# Side-chain swaps in a minibinder against a Clostridium polyendosporum ATPase

The target is the histidine kinase-, DNA gyrase B-, and HSP90-like ATPase from Clostridium polyendosporum.

Target sequence: MQGTFFTQHLNDDIVSVVENIVLSVADYVESKGISITFDIEIEEKVMAFDLDAMERIILNLLSNSIKFTSSGGSIEVNIYNKVNSIVIIEFSDIYN

Starting minibinder: MKEEFPNDPDEDEVPIEIEVEPDDDGERARIYIYFYDDDGEVVLIIRATARGPTEELIEELAQ

Here is the predicted structure of the unmutated complex.
């Protein structure tokens, strides 16, 4: 039985998860001269997901943006609804 | 266990779908990650612009 360590999809608020991750890296991002902004159009979205996998995905995307955004640039994280209540989380950088 | 080939043999066990679109300059790619509910409907899309060598990033995302 040992060695079966699987993740479960649990209901959690993806908006809070993303916000907490962005907050956790904000000081580091700012220390590199990069502005980071978090634009939330929805207050919450409860859905089933694997928390560890989601955190890894978000951190990997942020890490790429931090690595390739120059000082004086900015990173935006946007969360909004699209048609049929599909949530969009968008990571974009504004500067080369 | 039931056979899983009725769908897509490359997708039969992937819980998320990743699309990559290279940008005009070839140094960036747009990444779309689709999350599905139990009914097979999309409930979340993550969109990102990735720069640099994206192969390692995509490998990390596909775990």
């Amino acid at each position: 039985m040992q060695g079966t360590f699987f993740t479960q999809h649990l209901n959690d608020d993806i908006v809070s998860v993303v916000e907490n991750i962005v907050l956790s890296v904000a000081d580091y991002v700012e220390s590199k001269g990069i502005s980071i902004t978090f634009d939330i159009e929805i207050e919450e979205k409860v859905m089933a997901f694997d928390l560890d996998a989601m955190e890894r995905i978000i951190l990997n995307l942020l890490s790429n943006s931090i690595k390739f955004t120059s000082s004086g640039g900015s990173i935006e994280v946007n969360i909004y609804n699209k048609v049929n209540s599909i949530v969009i989380i968008e990571f974009s950088d504004i500067y080369n | 266990m039931k056979e899983e080939f009725p769908n897509d043999p490359d997708e039969d066990e992937v819980p998320i779908e990743i699309e990559v679109e290279p940008d005009d300059d070839g140094e960036r790619a747009r990444i779309y990650i689709y999350f599905y509910d139990d009914d097979g409907e999309v409930v979340l899309i993550i969109r990102a612009t990735a720069r640099g060598p994206t192969e390692e990033l995509i490998e990390e995302l596909a775990q």

All structures and outcomes here are computed predictions, not experimental measurements.

## Trial 1: D8Y, V43Y and A48P

With D8Y, V43Y and A48P, predicted binding is far weaker, and no reliable complex emerges. In the parent sequence, the best design so far, V43 of binder strand 3 pairs its backbone with target V87, and binder A48 rests against target L61. Proline lacks an amide hydrogen and may distort this strand, though its effect is not isolated.

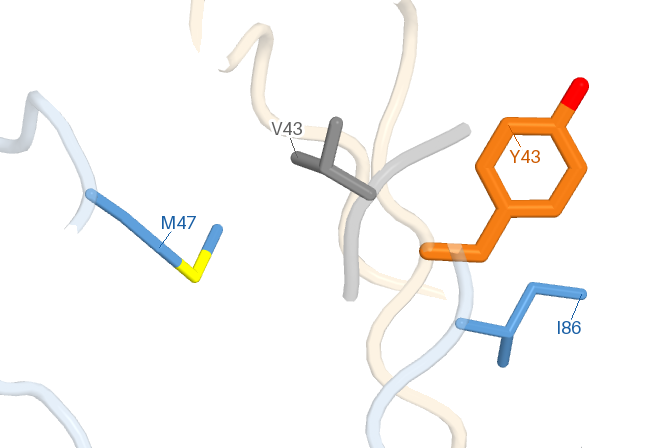
V43Y near target M47 and I86, with the old side chain gray, the new one orange and target residues blue. In every panel, a dashed line is a polar contact in that particular model; the text goes by what most predictions agree on, which may be fewer bonds.

## Trial 2: I46Q, R51Q and L57V

The design carrying I46Q, R51Q and L57V ranks lower. It cannot be placed confidently, so its contacts are unknown. Beforehand, I46 packs against target I89 and F91, R51 forms a salt bridge with target D93, and L57 meets target N60 and N64. Putting a polar amide among hydrophobic side chains at position 46 is one plausible cost.

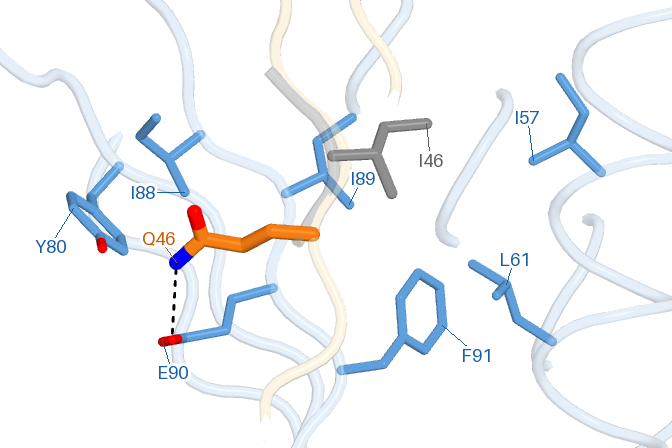
I46Q among target residues including I57, L61, I89 and F91.

## Trial 3: L61I

Predicted affinity rises with the binder swap L61I, which enters the parent sequence. This helix position touches target I57 and L61 both before and after, so isoleucine's earlier branching may simply fit the patch better. Elsewhere, binder V43 gains contact with target M47 and binder R51 with target Y95, while binder L44 leaves target M54.

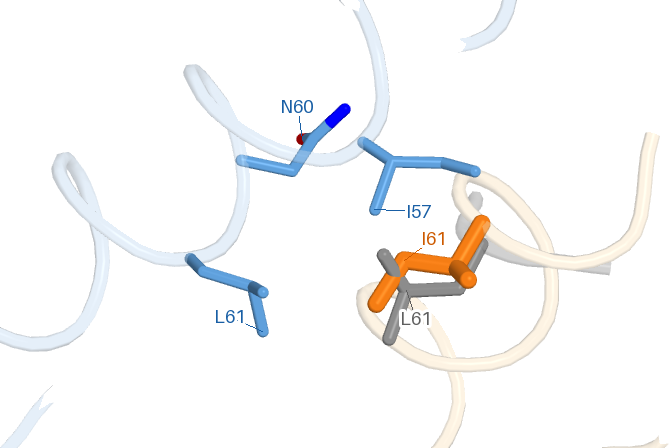
Binder L61I beside target I57, N60 and L61.

## Trial 4: V42L, R51Y and L57W

Together, V42L, R51Y and L57W weaken predicted binding. In the binder's loops, L42 still touches target I86, while Y51 keeps target F68 but trades a hydrogen bond with target Y95 for one with D93. On the helix, W57 additionally reaches target L61. These contacts do not clearly explain the decline.

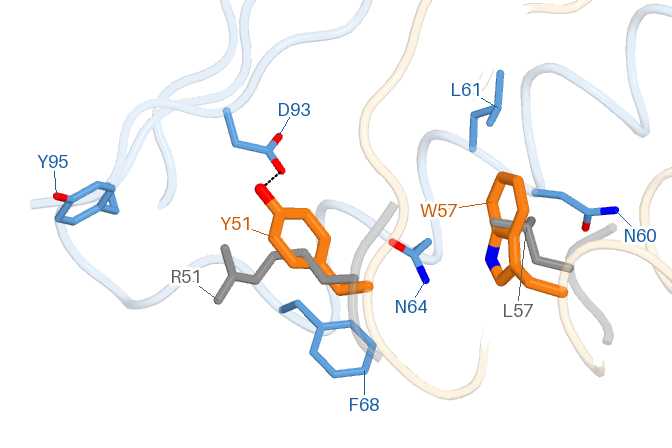
R51Y and L57W with target N60, L61, N64, F68, D93 and Y95.

## Trial 5: V43I, A50V and P53D

The combination of V43I, A50V and P53D ranks higher and is carried forward. On strand 3, I43 preserves the contacts with target M47 and V87, and V50 packs against target N64, which alanine only grazes. Loop residue D53 has no lasting partner, and binder R51 loses target Y95. Fuller packing at position 50 may help, but no swap can be credited alone.

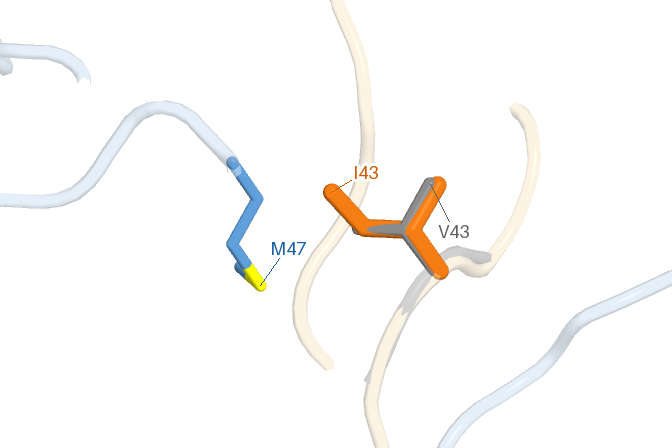
V43I next to target M47.

## Trial 6: I45N, G52F and E60Q

Predicted affinity falls after I45N, G52F and E60Q. N45 keeps its strand pairing but loses packing against target I86, F52 only brushes the target, and Q60 drops a backbone hydrogen bond to target R56. Binder R47 also loses its salt bridge to target E90, and binder T49 its pairing with target F91, suggesting a less secure strand 3.

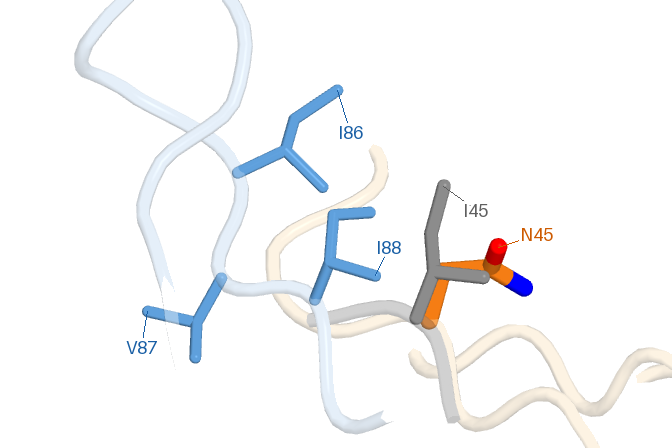
I45N alongside target I86, V87 and I88.

## Trial 7: R47T, R51L and I61N

Introducing R47T, R51L and I61N makes the design rank far worse. T47 retains its backbone pairing but, being neutral, cannot form the salt bridge with target E90. L51 still meets target N64 and F68, whereas N61 leaves target I57 and L61 for R56. Losing both a charge pair and hydrophobic helix packing could account for the drop.

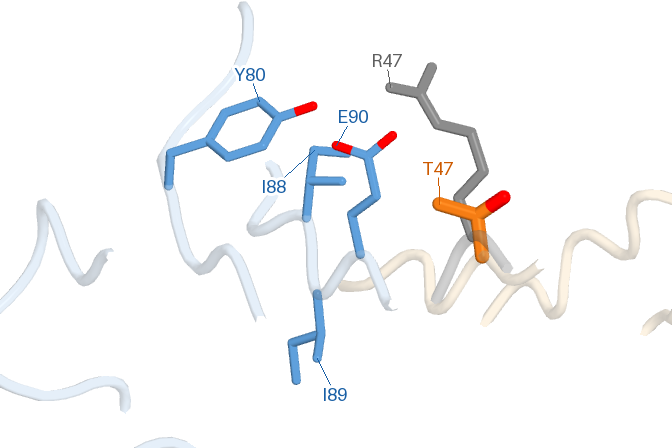
R47T with target Y80, I88, I89 and E90.

## Trial 8: A48I, R51K and E60I

A48I, R51K and E60I give much weaker predicted binding, with no dependable binding geometry. In the parent sequence, A48 touches target L61, R51 lies against target F68, and E60 makes a backbone hydrogen bond to target R56. Isoleucine may be too bulky at position 48, but there are no new contacts to check this against.

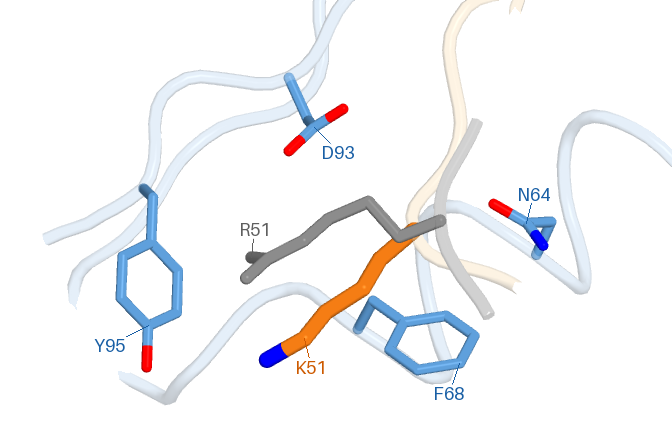
R51K, laid onto the earlier design's pose, near target N64, F68, D93 and Y95.

## Trial 9: E27K, I31M and Y36R

Predicted binding is stronger with E27K, I31M and Y36R, and all three join the parent sequence. K27, in a loop, makes no stable contact. On strand 2, M31 and R36 now just reach target L61 and H9 respectively, and binder E13 gains packing against target F6. Such light contacts leave the gain largely unexplained.

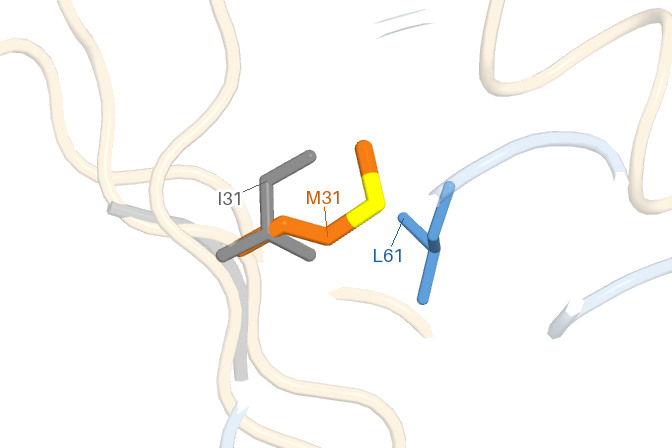
I31M near target L61.

## Trial 10: G26P

G26P leaves the ranking essentially unchanged and is not kept. Neither glycine nor proline engages the target from this loop, which may explain the tolerance. Binder R28 picks up target Y95, while binder E13 lets go of target F6.

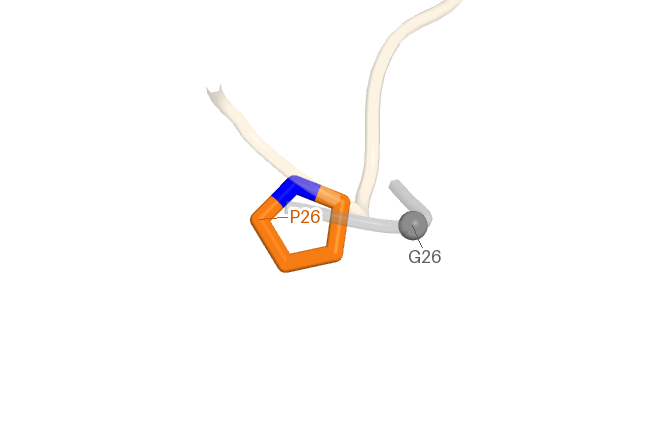
G26P, with no target residue close enough to draw.

## Trial 11: I18V, D25I and G26P

The variant with I18V, D25I and G26P ranks lower. In the parent sequence, I18 of strand 1 pairs its backbone with target G3 and packs against target F5; valine does neither. Both loop positions remain off the interface. Since G26P alone is neutral, the shorter residue at 18 is a likely cause, although D25I may contribute.

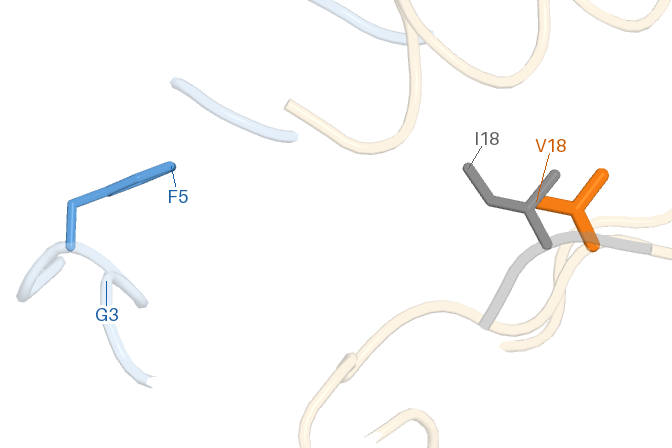
I18V beside target G3 and F5.

## Trial 12: D10L, I18N and E19D

Predicted affinity falls steeply with D10L, I18N and E19D. The binder shifts, and its loop residue 10 moves from target Q8 to I88. N18 loses target G3 and F5, and D19 loses target Q2. Strand 1 appears to peel from the target's N-terminal segment, perhaps because asparagine is a poor partner for a phenyl ring.

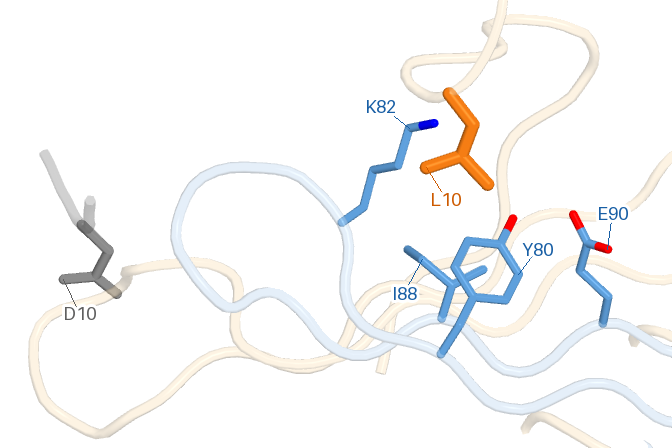
D10L, with the old binder laid onto the new pose, near target Y80, K82, I88 and E90.

## Trial 13: M31Y

On its own, M31Y ranks far worse. Methionine's faint contact with target L61 disappears, as does the packing of binder E13 against target F6. These losses seem too small for the effect. A rigid ring on strand 2 may disturb the binder's own packing where methionine or isoleucine fits.

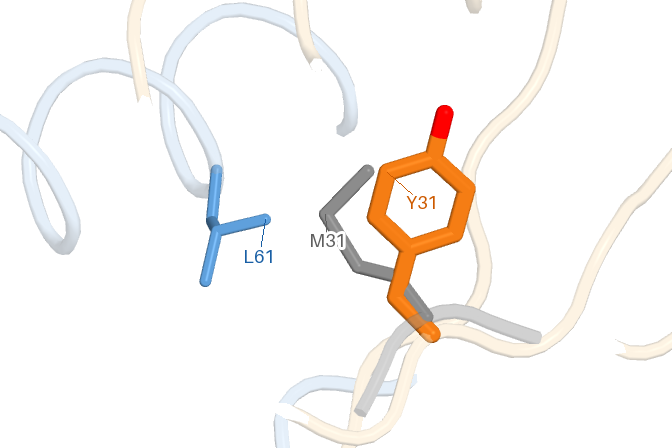
M31Y near target L61.

## Trial 14: I18V, I45V and I46L

With I18V, I45V and I46L, predicted binding is weaker. V18 again loses target G3 and F5. On strand 3, V45 keeps target I88 but no longer reaches I86, and L46 exchanges target F91 for L61. Each swap preserves hydrophobicity yet sheds a contact, suggesting that length and branching matter too.

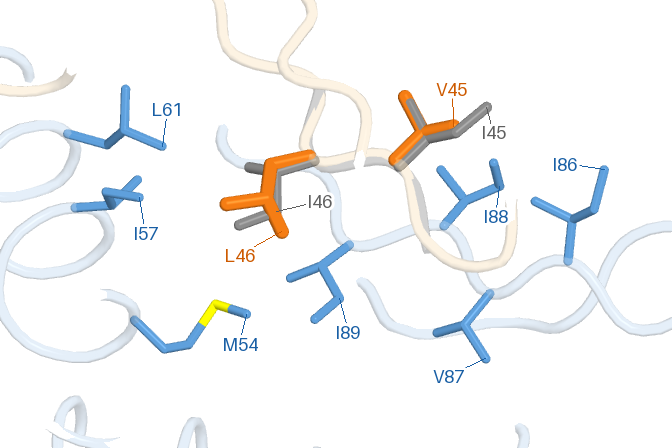
I45V and I46L among target residues including L61, I86, I88 and I89.

## Trial 15: A48W

A48W lowers predicted affinity. Tryptophan keeps alanine's contacts with target L61 and F91, adds L62, and hydrogen-bonds to target S65 and the L61 backbone. However, binder I46 loses target F91, and binder E13 and V14 lose target F6 and H9. The large ring on strand 3 seems to win local contacts at the expense of the wider fit.

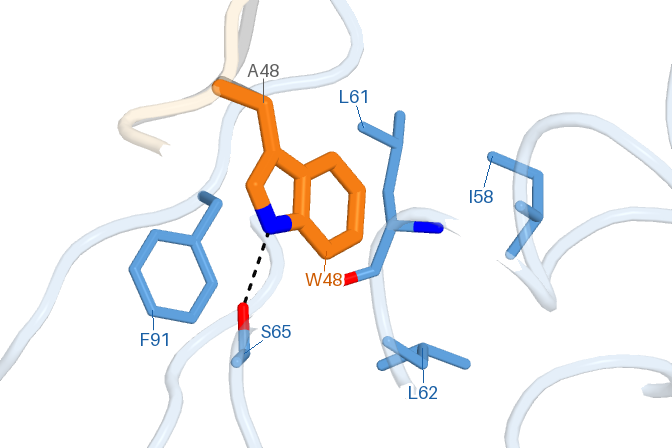
A48W with target I58, L61, L62, S65 and F91.

## Trial 16: D12G, I16L and G52D

The design ranks much lower after D12G, I16L and G52D. I16 on strand 1 pairs with target F5 and packs against F5 and T7; in the shifted complex, L16 meets target I57 instead. In the loops, G12 loses a faint contact and D52 settles against target F68. The lost strand pairing is a plausible cause.

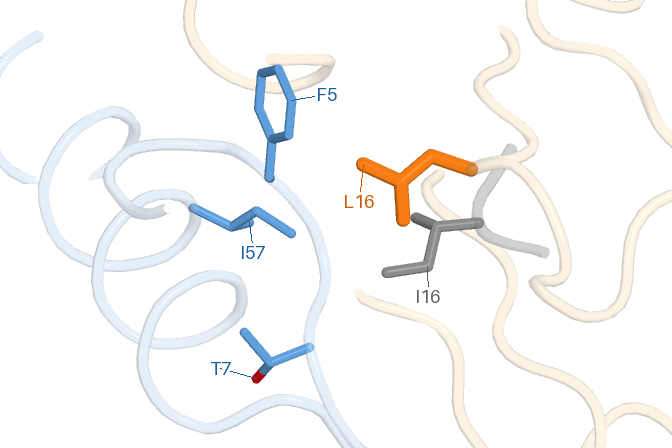
I16L with target F5, T7 and I57.

## Trial 17: E4S, A48G and I61F

E4S, A48G and I61F make predicted binding far weaker. Binder position 4 stays off the interface, and G48, lacking a side chain, gives up packing against target L61 and F91. On the helix, F61 gains target L61 but loses F5 and I57. Binder T49 and L57 also lose contacts, so both strand and helix appear less well seated.

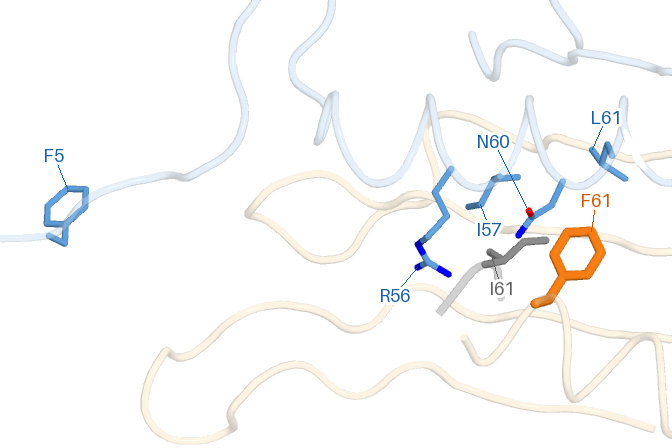
I61F near target F5, R56, I57, N60 and L61.

## Trial 18: I18S, I46F and A62Y

Predicted affinity drops sharply with I18S, I46F and A62Y. F46 keeps target I89 and F91 and adds M54, I57, I58 and L61 on the target helix. Yet S18 loses its pairing with target G3, and both S18 and helix residue Y62 lose target F5. Those losses may outweigh the added packing, or the phenylalanine may itself crowd the interface.

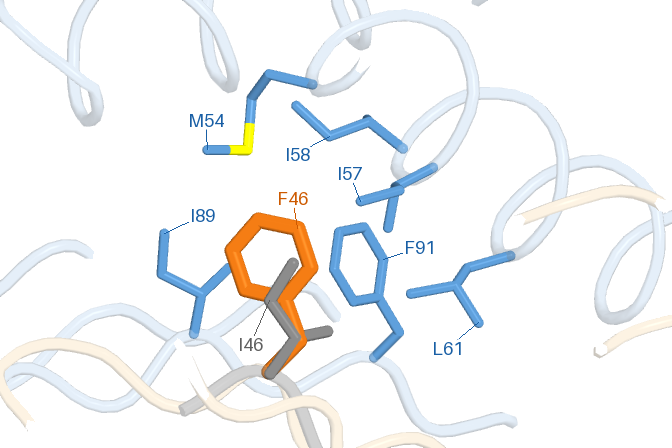
I46F among target M54, I57, I58, L61, I89 and F91.

## Trial 19: L44F, G52A and L57K

Combining L44F, G52A and L57K yields a far worse ranking. F44 adds target F49 and M54, but the binder shifts and its I43 stops pairing with target V87. K57 loses target N60 and N64, while A52, like glycine, only skims target F68. Extra bulk may displace strand 3, and lysine may loosen the helix.

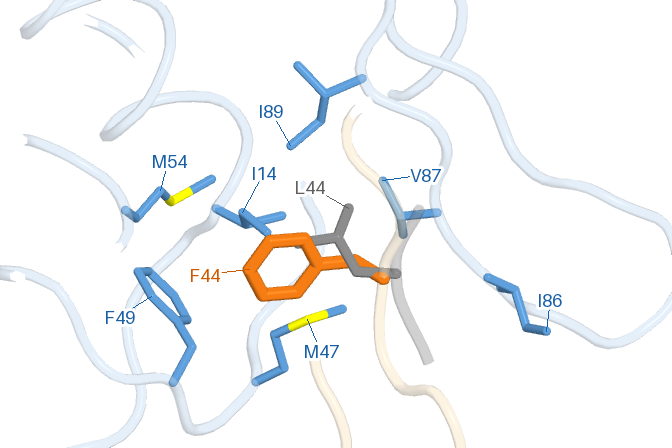
L44F with target residues including I14, M47, F49, M54 and V87.

## The combined design: E27K, I31M, Y36R, V43I, A50V, P53D and L61I

The best design overall comes from trial 9 and includes the swaps of trials 3 and 5. It ranks far higher than the start, and its interface is predicted with confidence.

Final sequence: MKEEFPNDPDEDEVPIEIEVEPDDDGKRARMYIYFRDDDGEVILIIRATVRGDTEELIEEIAQ

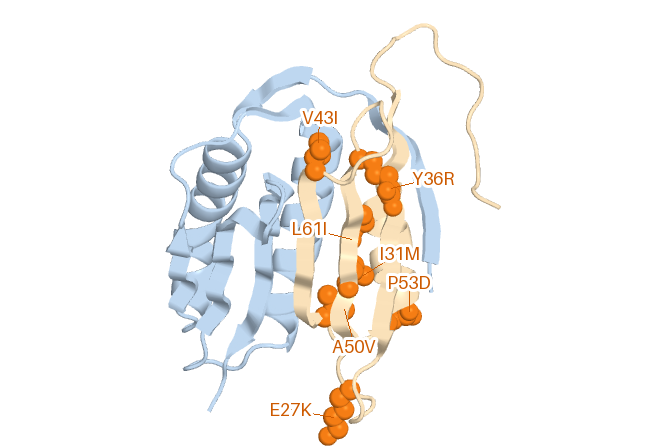
The whole final complex, with the target pale blue, the binder pale orange and side chains that differ from the start as orange spheres.

## What this target wants from a binder

The predictions favor backbone pairing along two target strands. Binder residues 43, 45, 47 and 49 pair with target V87, I89 and F91, while binder residues 14, 16, 18 and 20 pair with target T7, F5, G3 and M1. Mid-sized aliphatic side chains suit both stretches: isoleucine at 16 and 18 against target F5, and I43, L44, I45 and I46 against the hydrophobic surface around target M47, I86 and I89. Alanine is preferred at 48, with arginines at 47 and 51 facing target E90 and D93.

On the binder helix, the models favor leucine at 57, isoleucine over leucine at 61, and a small alanine at 62 beside target F5. Many of these preferences are tentative, because most swaps come in groups.

The clearest swaps to avoid, each tested alone, are tyrosine at 31 and tryptophan at 48. Designs also rank lower when they put proline in strand 3, shorten I18 or I45, or make hydrophobic contact positions polar. Across the trials, predicted binding benefits more from preserving the strand pairing and close fit than from larger side chains that touch more of the target.